The most distinctive residue at this site is an aspartate near the target's C-terminal tail. It sits at the edge of a helical surface, and three parts of the starting binder converge on it: an arginine that forms a salt bridge, a serine that hydrogen-bonds, and a framework leucine that rests against it. A second aspartate nearby shares the arginine.

The target is small ribosomal subunit protein bS20 from Lactobacillaceae, a protein of the small ribosomal subunit. The binder is a nanobody, numbered here straight along its chain. The structures, and the effect of each sequence change, were inferred from a structure prediction model's own judgment of the interface; nothing was measured.

Target sequence: MPVIKSAIERMRTNEEARKKNASQKNEMRSAIKKFEKAEASGADDLDSAYRDAVAAIDHAKSKGLIKANNANRKKSHLANRLAKNDN

Starting binder: EVQLVESGGGLVQAGGSLRLSCAASGSISDMNLLRWYRQAPGKQRELVASITSGGVTKYVDSVKGRFTISRDNAENTLYLQMNSLKPEDTAVYYCWDMSASSGAQEYWGQGTQVTVSS

In silico complex, binder last:
Amino acid sequence: MPVIKSAIERMRTNEEARKKNASQKNEMRSAIKKFEKAEASGADDLDSAYRDAVAAIDHAKSKGLIKANNANRKKSHLANRLAKNDN
Amino acid sequence: EVQLVESGGGLVQAGGSLRLSCAASGSISDMNLLRWYRQAPGKQRELVASITSGGVTKYVDSVKGRFTISRDNAENTLYLQMNSLKPEDTAVYYCWDMSASSGAQEYWGQGTQVTVSS
Repeated sequence: MPVIKSAIERMRTNEEARKKNASQKNEMRSAIKKFEKAEASGADDLDSAYRDAVAAIDHAKSKGLIKANNANRKKSHLANRLAKNDN
Repeated sequence: EVQLVESGGGLVQAGGSLRLSCAASGSISDMNLLRWYRQAPGKQRELVASITSGGVTKYVDSVKGRFTISRDNAENTLYLQMNSLKPEDTAVYYCWDMSASSGAQEYWGQGTQVTVSS
């Protein structure tokens, strides 16, 4: 029965990692969506939303949830949108 | 860790020109958004101009047509060309970066003084 217990421990550890990874990806998507909503509504605090989105993208990249090229494209897109809204 | 150092400030007569430089210790190719700010005595720091890695630029209305922001990724340097300077442009000028590699940490230079006399 030791092999069965080891497999159960590995399955539980994998499930915990999967839940953490999904949660971190959701945080990134939520931060990006918040920036997009702030941009669309003309919010005063667009810089803060941009900062939060970039931080969330960088965090997802550092955890390996997205590749470096993907992260760079997302940040470049946000920067271009923010710059167009700079006064 | 990024360090930003401004230079090129000085005293100039109204109608004159100055070119500010901001040297970065890290690669600015990773700096998706760069800005120049300025702060006049007794005033809040204000955005002057911004430029993205994709070349999108924006200016505050009071400097449009007079100031040009640019970047040289190979030299890791941000520039502000200031033409037709006015006494109202007198301020300490700061470059600003939000490094993508540092979790959106903001970096500020120490500033360079621009003084425009009438």

In the starting model, binder Arg35 bridged target Asp47 and Asp86, and binder Ser50 hydrogen-bonded to Asp86. Binder Leu33 lay against target Tyr50 and Leu82, while binder Val56 and Thr52 met Asn80. On the other flank, binder Glu106 paired with target Arg51. Each mutant below was built on the working design, meaning the best one so far.

### p.Arg35Asn/p.Gly103Ile

p.Arg35Asn/p.Gly103Ile, placed in the working design, was predicted to shift binding to the target unfavorably, so neither edit was kept. Arg35 had held target Asp47 and Asp86 through its positive charge, while Gly103 only grazed Ala55 and Asp58. The model could not place either new side chain with confidence. Asparagine has no charge to offer two aspartates, which may explain part of the loss, but the isoleucine could have contributed too.

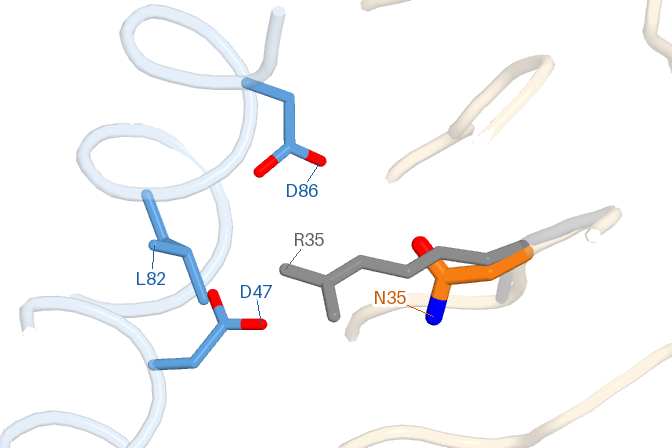
p.Arg35Asn laid onto the earlier design's pose, with the old side chain in gray, the new one in orange and target Asp47, Leu82 and Asp86 in blue. Only one of the repeated predictions is pictured each time, with dashes for its possible hydrogen bonds; the discussion ignores those that don't recur across predictions.

### p.Leu33Tyr/p.Arg35Lys

Modeling suggested that, upon p.Leu33Tyr/p.Arg35Lys, the binder lost a great deal of affinity for the target. The working design stayed as it was. Leu33 had rested on target Tyr50 and Leu82, beside the Arg35 salt bridges, and neither replacement settled into a reliable position. Lysine keeps the positive charge, so charge alone did not rescue the pair. Tyrosine is bulkier than leucine and carries a polar group, a plausible mismatch for this greasy spot, though the two edits cannot be separated.

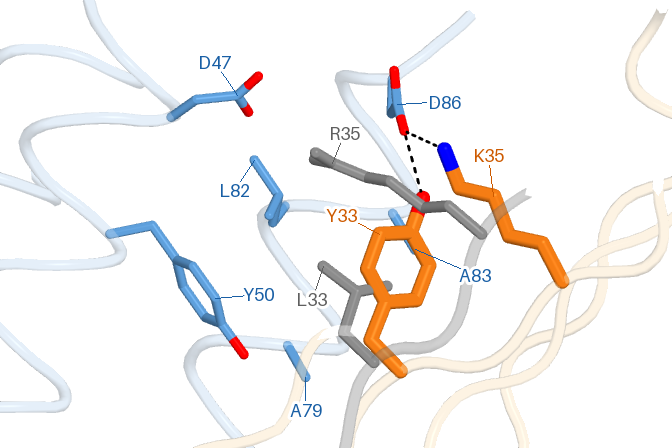
p.Leu33Tyr/p.Arg35Lys, with target Asp47, Tyr50, Ala79, Leu82, Ala83 and Asp86.

### p.Leu34Met

With p.Leu34Met, binding of the binder to the target was expected to increase relative to the working design, and the edit was carried forward. Residue 34 had no lasting contact with the target before or after. The one recorded gain was elsewhere: binder Val56 now also touched target Lys84. Any benefit was therefore probably indirect, and the contacts do not show how it arose.

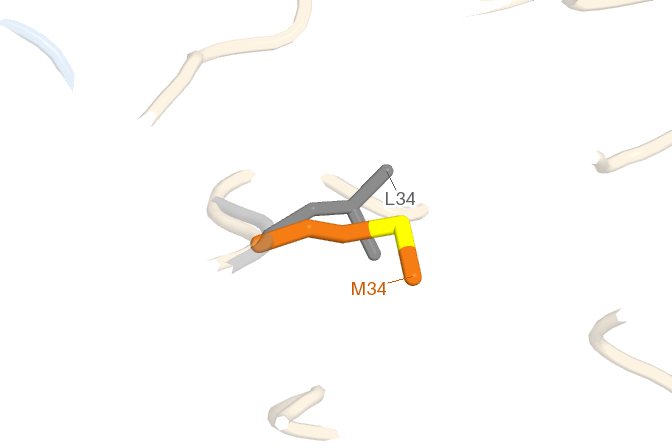
p.Leu34Met, with no target residue close enough to be drawn.

### p.Ser50Arg

It seems from the predictions that the p.Ser50Arg mutant bound the target far less strongly than the working design, and serine was retained. Ser50 had made a hydrogen bond to target Asp86. An arginine facing an aspartate sounds attractive, yet the model found no dependable position for it. Arginine is much larger than serine, and the likeliest reason is that this spot, close to Arg35, had no room for it.

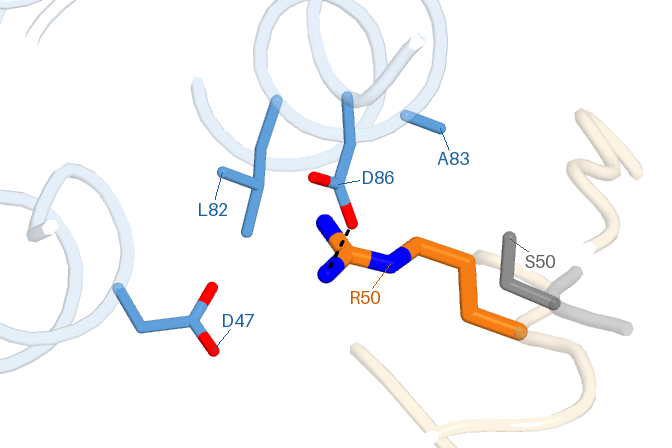
p.Ser50Arg, with target Asp47, Leu82, Ala83 and Asp86.

### p.Met31Ile

When p.Met31Ile was introduced, the complex with the target was predicted to be no different, and the edit was not adopted. Met31 had no stable contact with the target, and neither did the isoleucine. One greasy side chain replaced another without reaching the surface, which fits the flat result.

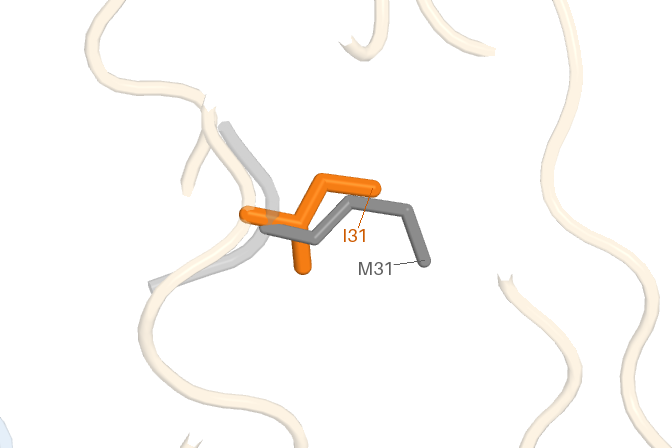
p.Met31Ile, with no target residue close enough to be drawn.

### p.Met31Ile/p.Leu33Ile

Carrying p.Met31Ile/p.Leu33Ile, the binder was predicted to bind better than the working design, and both edits were kept. This time Ile31 reached target Lys75 and Ser76. At position 33, the contact with Leu82 survived, while Ala83 took the place of Tyr50. Binder Leu47 also met Asn87, Met98 met Asp47, and the backbone of Ala100 hydrogen-bonded to Lys75. Since p.Met31Ile had done nothing alone, the gain depended on Ile33 being present; whether Ile33 would suffice by itself was not tested.

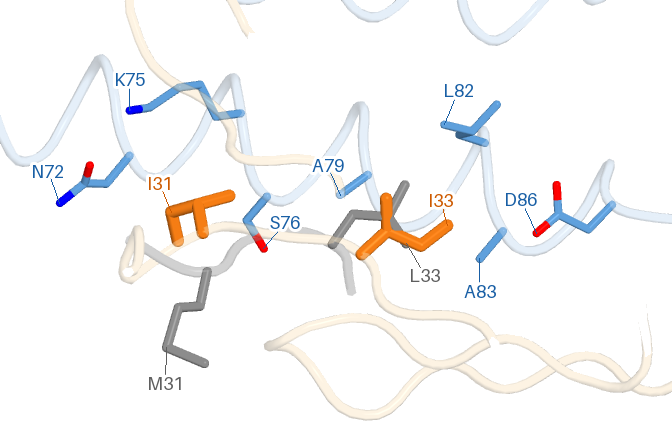
p.Met31Ile/p.Leu33Ile, with target Asn72, Lys75, Ser76, Ala79, Leu82, Ala83 and Asp86.

### p.Ile33Thr

p.Ile33Thr, placed in the working design, was predicted to shift binding to the target very unfavorably, so isoleucine stayed. Ile33 had been nestled against target Leu82 and Ala83, both nonpolar. Threonine is similar in shape but swaps a greasy portion for a hydroxyl, and the model lost confidence in where it sat. The added polarity is the probable cause, in line with the poor showing of tyrosine here.

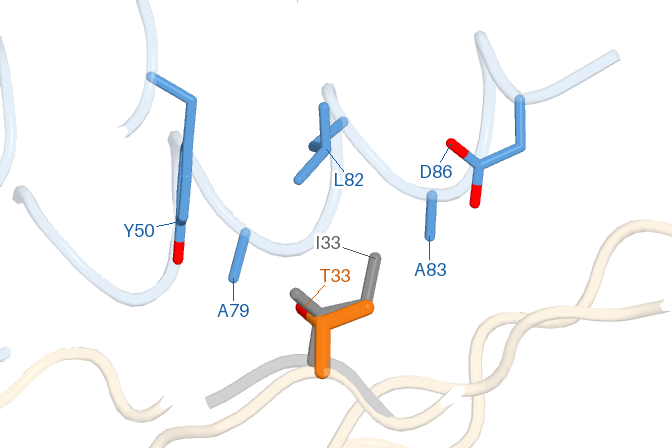
p.Ile33Thr, with target Tyr50, Ala79, Leu82, Ala83 and Asp86.

### p.Asp30Ser/p.Ser99Asp

Modeling suggested that, upon p.Asp30Ser/p.Ser99Asp, the binder gained affinity for the target, and the pair was carried forward. One edit removed a negative charge and the other added one, so the net charge was unchanged. Neither position had a steady contact with the target in either version. Elsewhere, binder Val60 picked up Asn87 and Thr52 let go of Ala79. These small shifts do not explain the improvement, nor do they show which edit mattered.

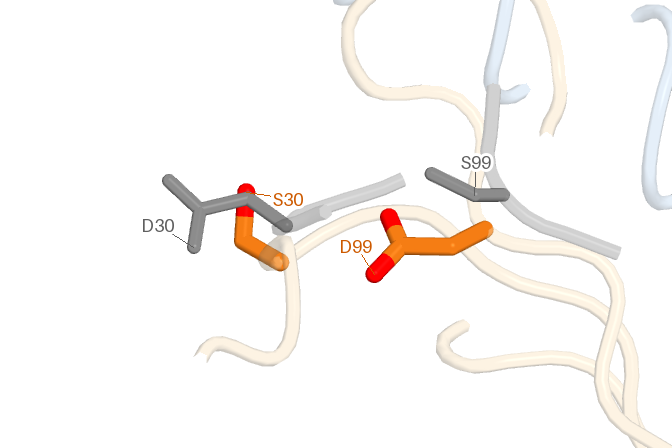
p.Asp30Ser/p.Ser99Asp, with no target residue close enough to be drawn.

### p.Gly54Lys

With p.Gly54Lys, binding of the binder to the target was expected to decrease sharply relative to the working design, and glycine remained. Gly54 had only brushed target Asn80. Lysine put a long, charged side chain where there had been none, and its position could not be modeled reliably. Crowding is the simplest explanation.

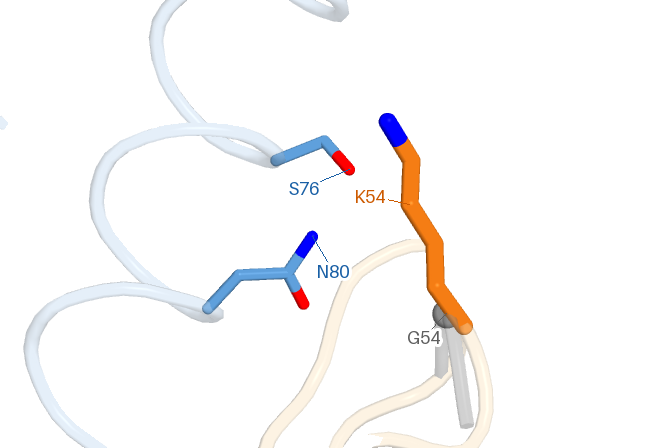
p.Gly54Lys laid onto the earlier design's pose, with target Ser76 and Asn80.

### p.Ser50Arg/p.Lys58Ser

It seems from the predictions that the p.Ser50Arg/p.Lys58Ser mutant bound the target far less strongly than the working design, which was left unchanged. Ser50 still hydrogen-bonded to target Asp86. Lys58 lay against that same aspartate and hydrogen-bonded to the backbone of Lys84 and Asp86. Neither new side chain found a trustworthy place. p.Ser50Arg had already done equally large harm alone, so this result says little about how much Lys58 was worth.

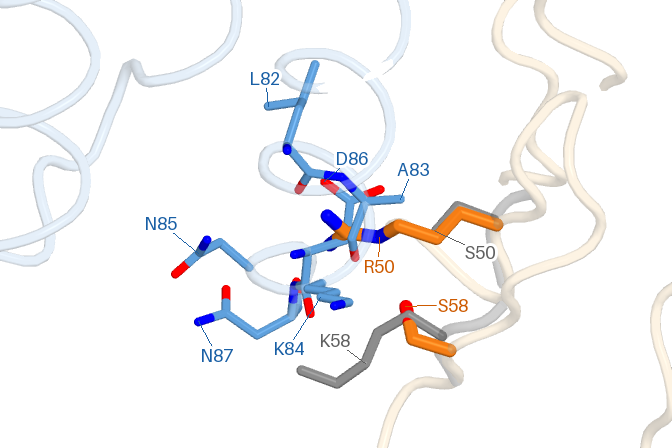
p.Ser50Arg/p.Lys58Ser laid onto the earlier design's pose, with target Leu82, Ala83, Lys84, Asn85, Asp86 and Asn87.

### p.Val56Ala/p.Ser102Tyr

When p.Val56Ala/p.Ser102Tyr was introduced, the complex with the target was predicted to be much weaker, and both edits were dropped. Val56 had touched target Asn80 and Lys84; the shorter alanine held neither. At position 102, tyrosine grazed Asp58 no more firmly than serine had. The lost valine contacts are the clearest difference, but a cost from the bulky tyrosine cannot be excluded.

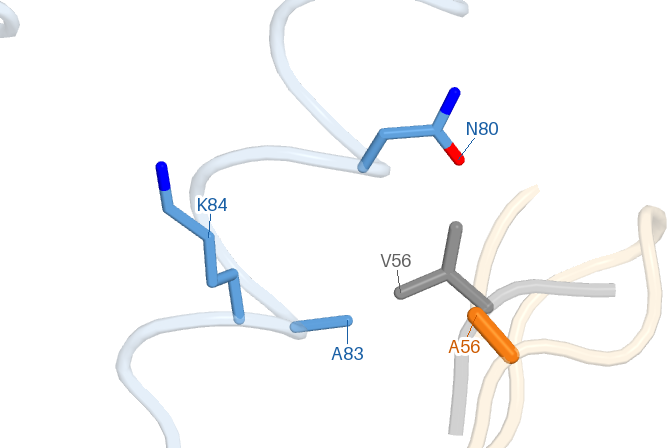
p.Val56Ala, with target Asn80, Ala83 and Lys84.

### p.Ile31Val/p.Arg35Tyr

Carrying p.Ile31Val/p.Arg35Tyr, the binder was predicted to bind far worse than the working design, which went forward untouched. Ile31 had leaned on target Asn72 and Lys75, and Arg35 had bridged Asp47 and Asp86. Both replacements were left without a clear position. Valine is only slightly smaller than isoleucine, whereas tyrosine gave up the positive charge facing two aspartates. That makes position 35 the likelier source of the loss, though the mutant does not prove it.

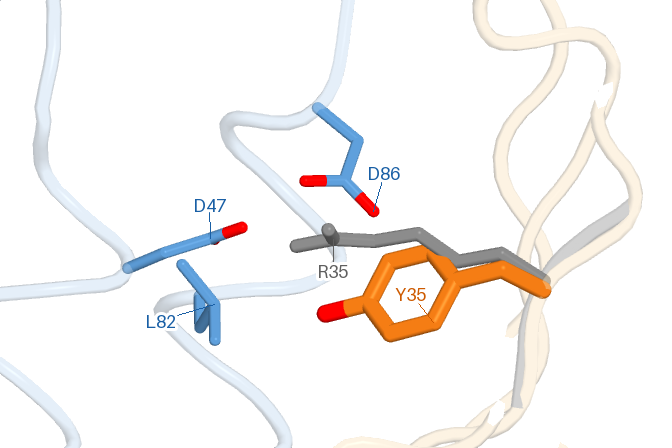
p.Arg35Tyr laid onto the earlier design's pose, with target Asp47, Leu82 and Asp86.

### p.Ile31Met/p.Asp99Ser

p.Ile31Met/p.Asp99Ser, placed in the working design, was predicted to shift binding to the target unfavorably, so both earlier residues stayed. The edits restored the starting side chains at these positions. Met31 lost the contacts with target Asn72 and Lys75, while residue 99 touched nothing steadily either way. Binder Val60 also let go of Asn87 and Met98 of Asp47, although Thr52 settled more fully against Ala79 and Asn80. The loss of Ile31's contacts may have mattered, but the share due to Asp99 is unknown.

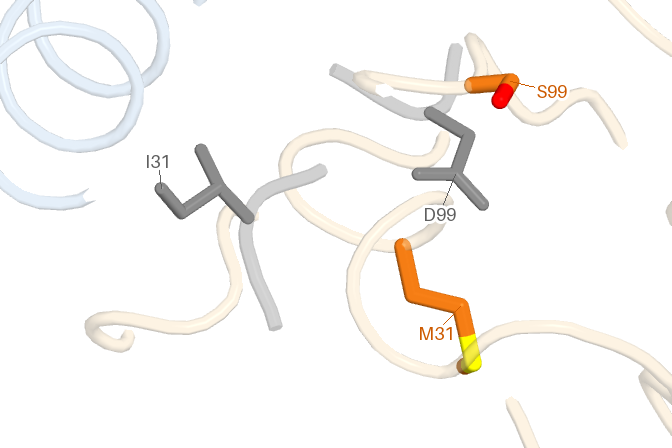
p.Ile31Met/p.Asp99Ser, with the old binder laid onto the new pose and no target residue close enough to be drawn.

### p.Ser101Gly/p.Ser102Gly

Modeling suggested that, upon p.Ser101Gly/p.Ser102Gly, the binder retained its affinity for the target; the edits were not adopted. Both serines had merely skimmed target Asp58, and the glycines gave up even that. Such slight contacts probably contributed little to begin with.

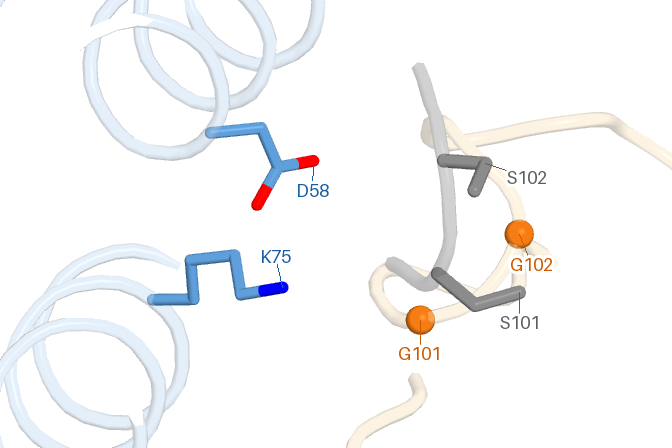
p.Ser101Gly/p.Ser102Gly, with target Asp58 and Lys75.

### p.Ser50Arg/p.Glu106Arg

With p.Ser50Arg/p.Glu106Arg, binding of the binder to the target was expected to decrease sharply relative to the working design, and neither edit was kept. Ser50 had its hydrogen bond to target Asp86, and Glu106 its salt bridge with Arg51. Neither arginine could be positioned with any certainty. Reversing the charge at 106 would set arginine against arginine, an expected repulsion, but p.Ser50Arg was damaging enough alone to account for the result.

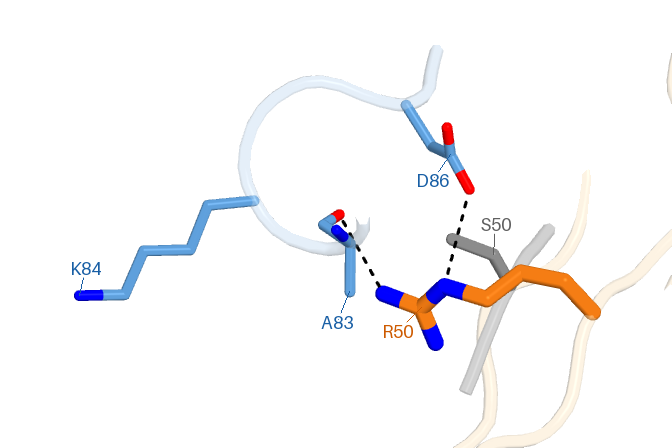
p.Ser50Arg, with target Ala83, Lys84 and Asp86.

### p.Ser102Glu

It seems from the predictions that the p.Ser102Glu mutant bound the target about as strongly as the working design, and serine was left in place. Glutamate grazed target Asp58 just as lightly as serine had. Two negative charges might be expected to repel, but with so marginal a contact the effect was probably too small to show.

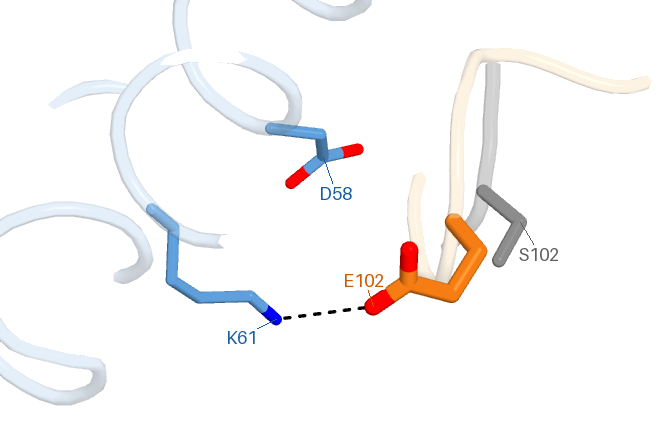
p.Ser102Glu, with target Asp58 and Lys61.

### The design that came out ahead

The best design overall was the one that emerged from p.Asp30Ser/p.Ser99Asp, which also carried p.Met31Ile, p.Leu33Ile and p.Leu34Met. It was predicted to bind far better than the starting binder.

Final binder: EVQLVESGGGLVQAGGSLRLSCAASGSISSINIMRWYRQAPGKQRELVASITSGGVTKYVDSVKGRFTISRDNAENTLYLQMNSLKPEDTAVYYCWDMDASSGAQEYWGQGTQVTVSS

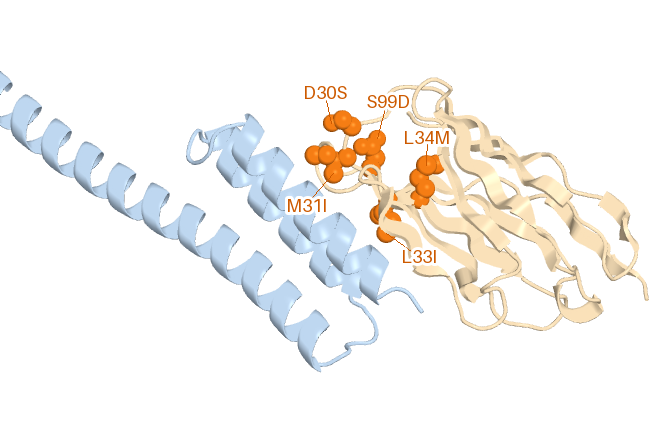
The whole final complex, with the target in pale blue, the binder in pale orange and the side chains that differ from the start as orange spheres.

### What this target wants from a binder

The predictions favor a positive charge facing target Asp47 and Asp86, supplied by arginine at binder position 35. Asparagine, lysine and tyrosine all fared worse there, though each arrived with a second edit. Beside it, position 50 favors a small serine that hydrogen-bonds to Asp86; arginine was strongly disfavored there even alone.

Against target Leu82 and Ala83, position 33 calls for a greasy, mid-sized side chain. Leucine worked and isoleucine was part of an improvement, while threonine alone was a large setback. Position 31 seems to favor isoleucine near Lys75, but only once Ile33 is present.

Along the Asn80 and Lys84 edge, valine at 56 looks worth keeping, with some doubt because alanine was tried only beside another edit. Glycine at 54 should not give way to lysine. Lys58, which reaches the Lys84 and Asp86 backbone, and Glu106, which pairs with Arg51, make sensible contacts, but neither was tested alone.

Positions 101 and 102 tolerated small changes and offered no gain. Methionine at 34 helped without touching the target, a reminder that not every useful edit sits at the interface. Above all, the predictions advise against bulk beside Asp86 and polar groups against Leu82.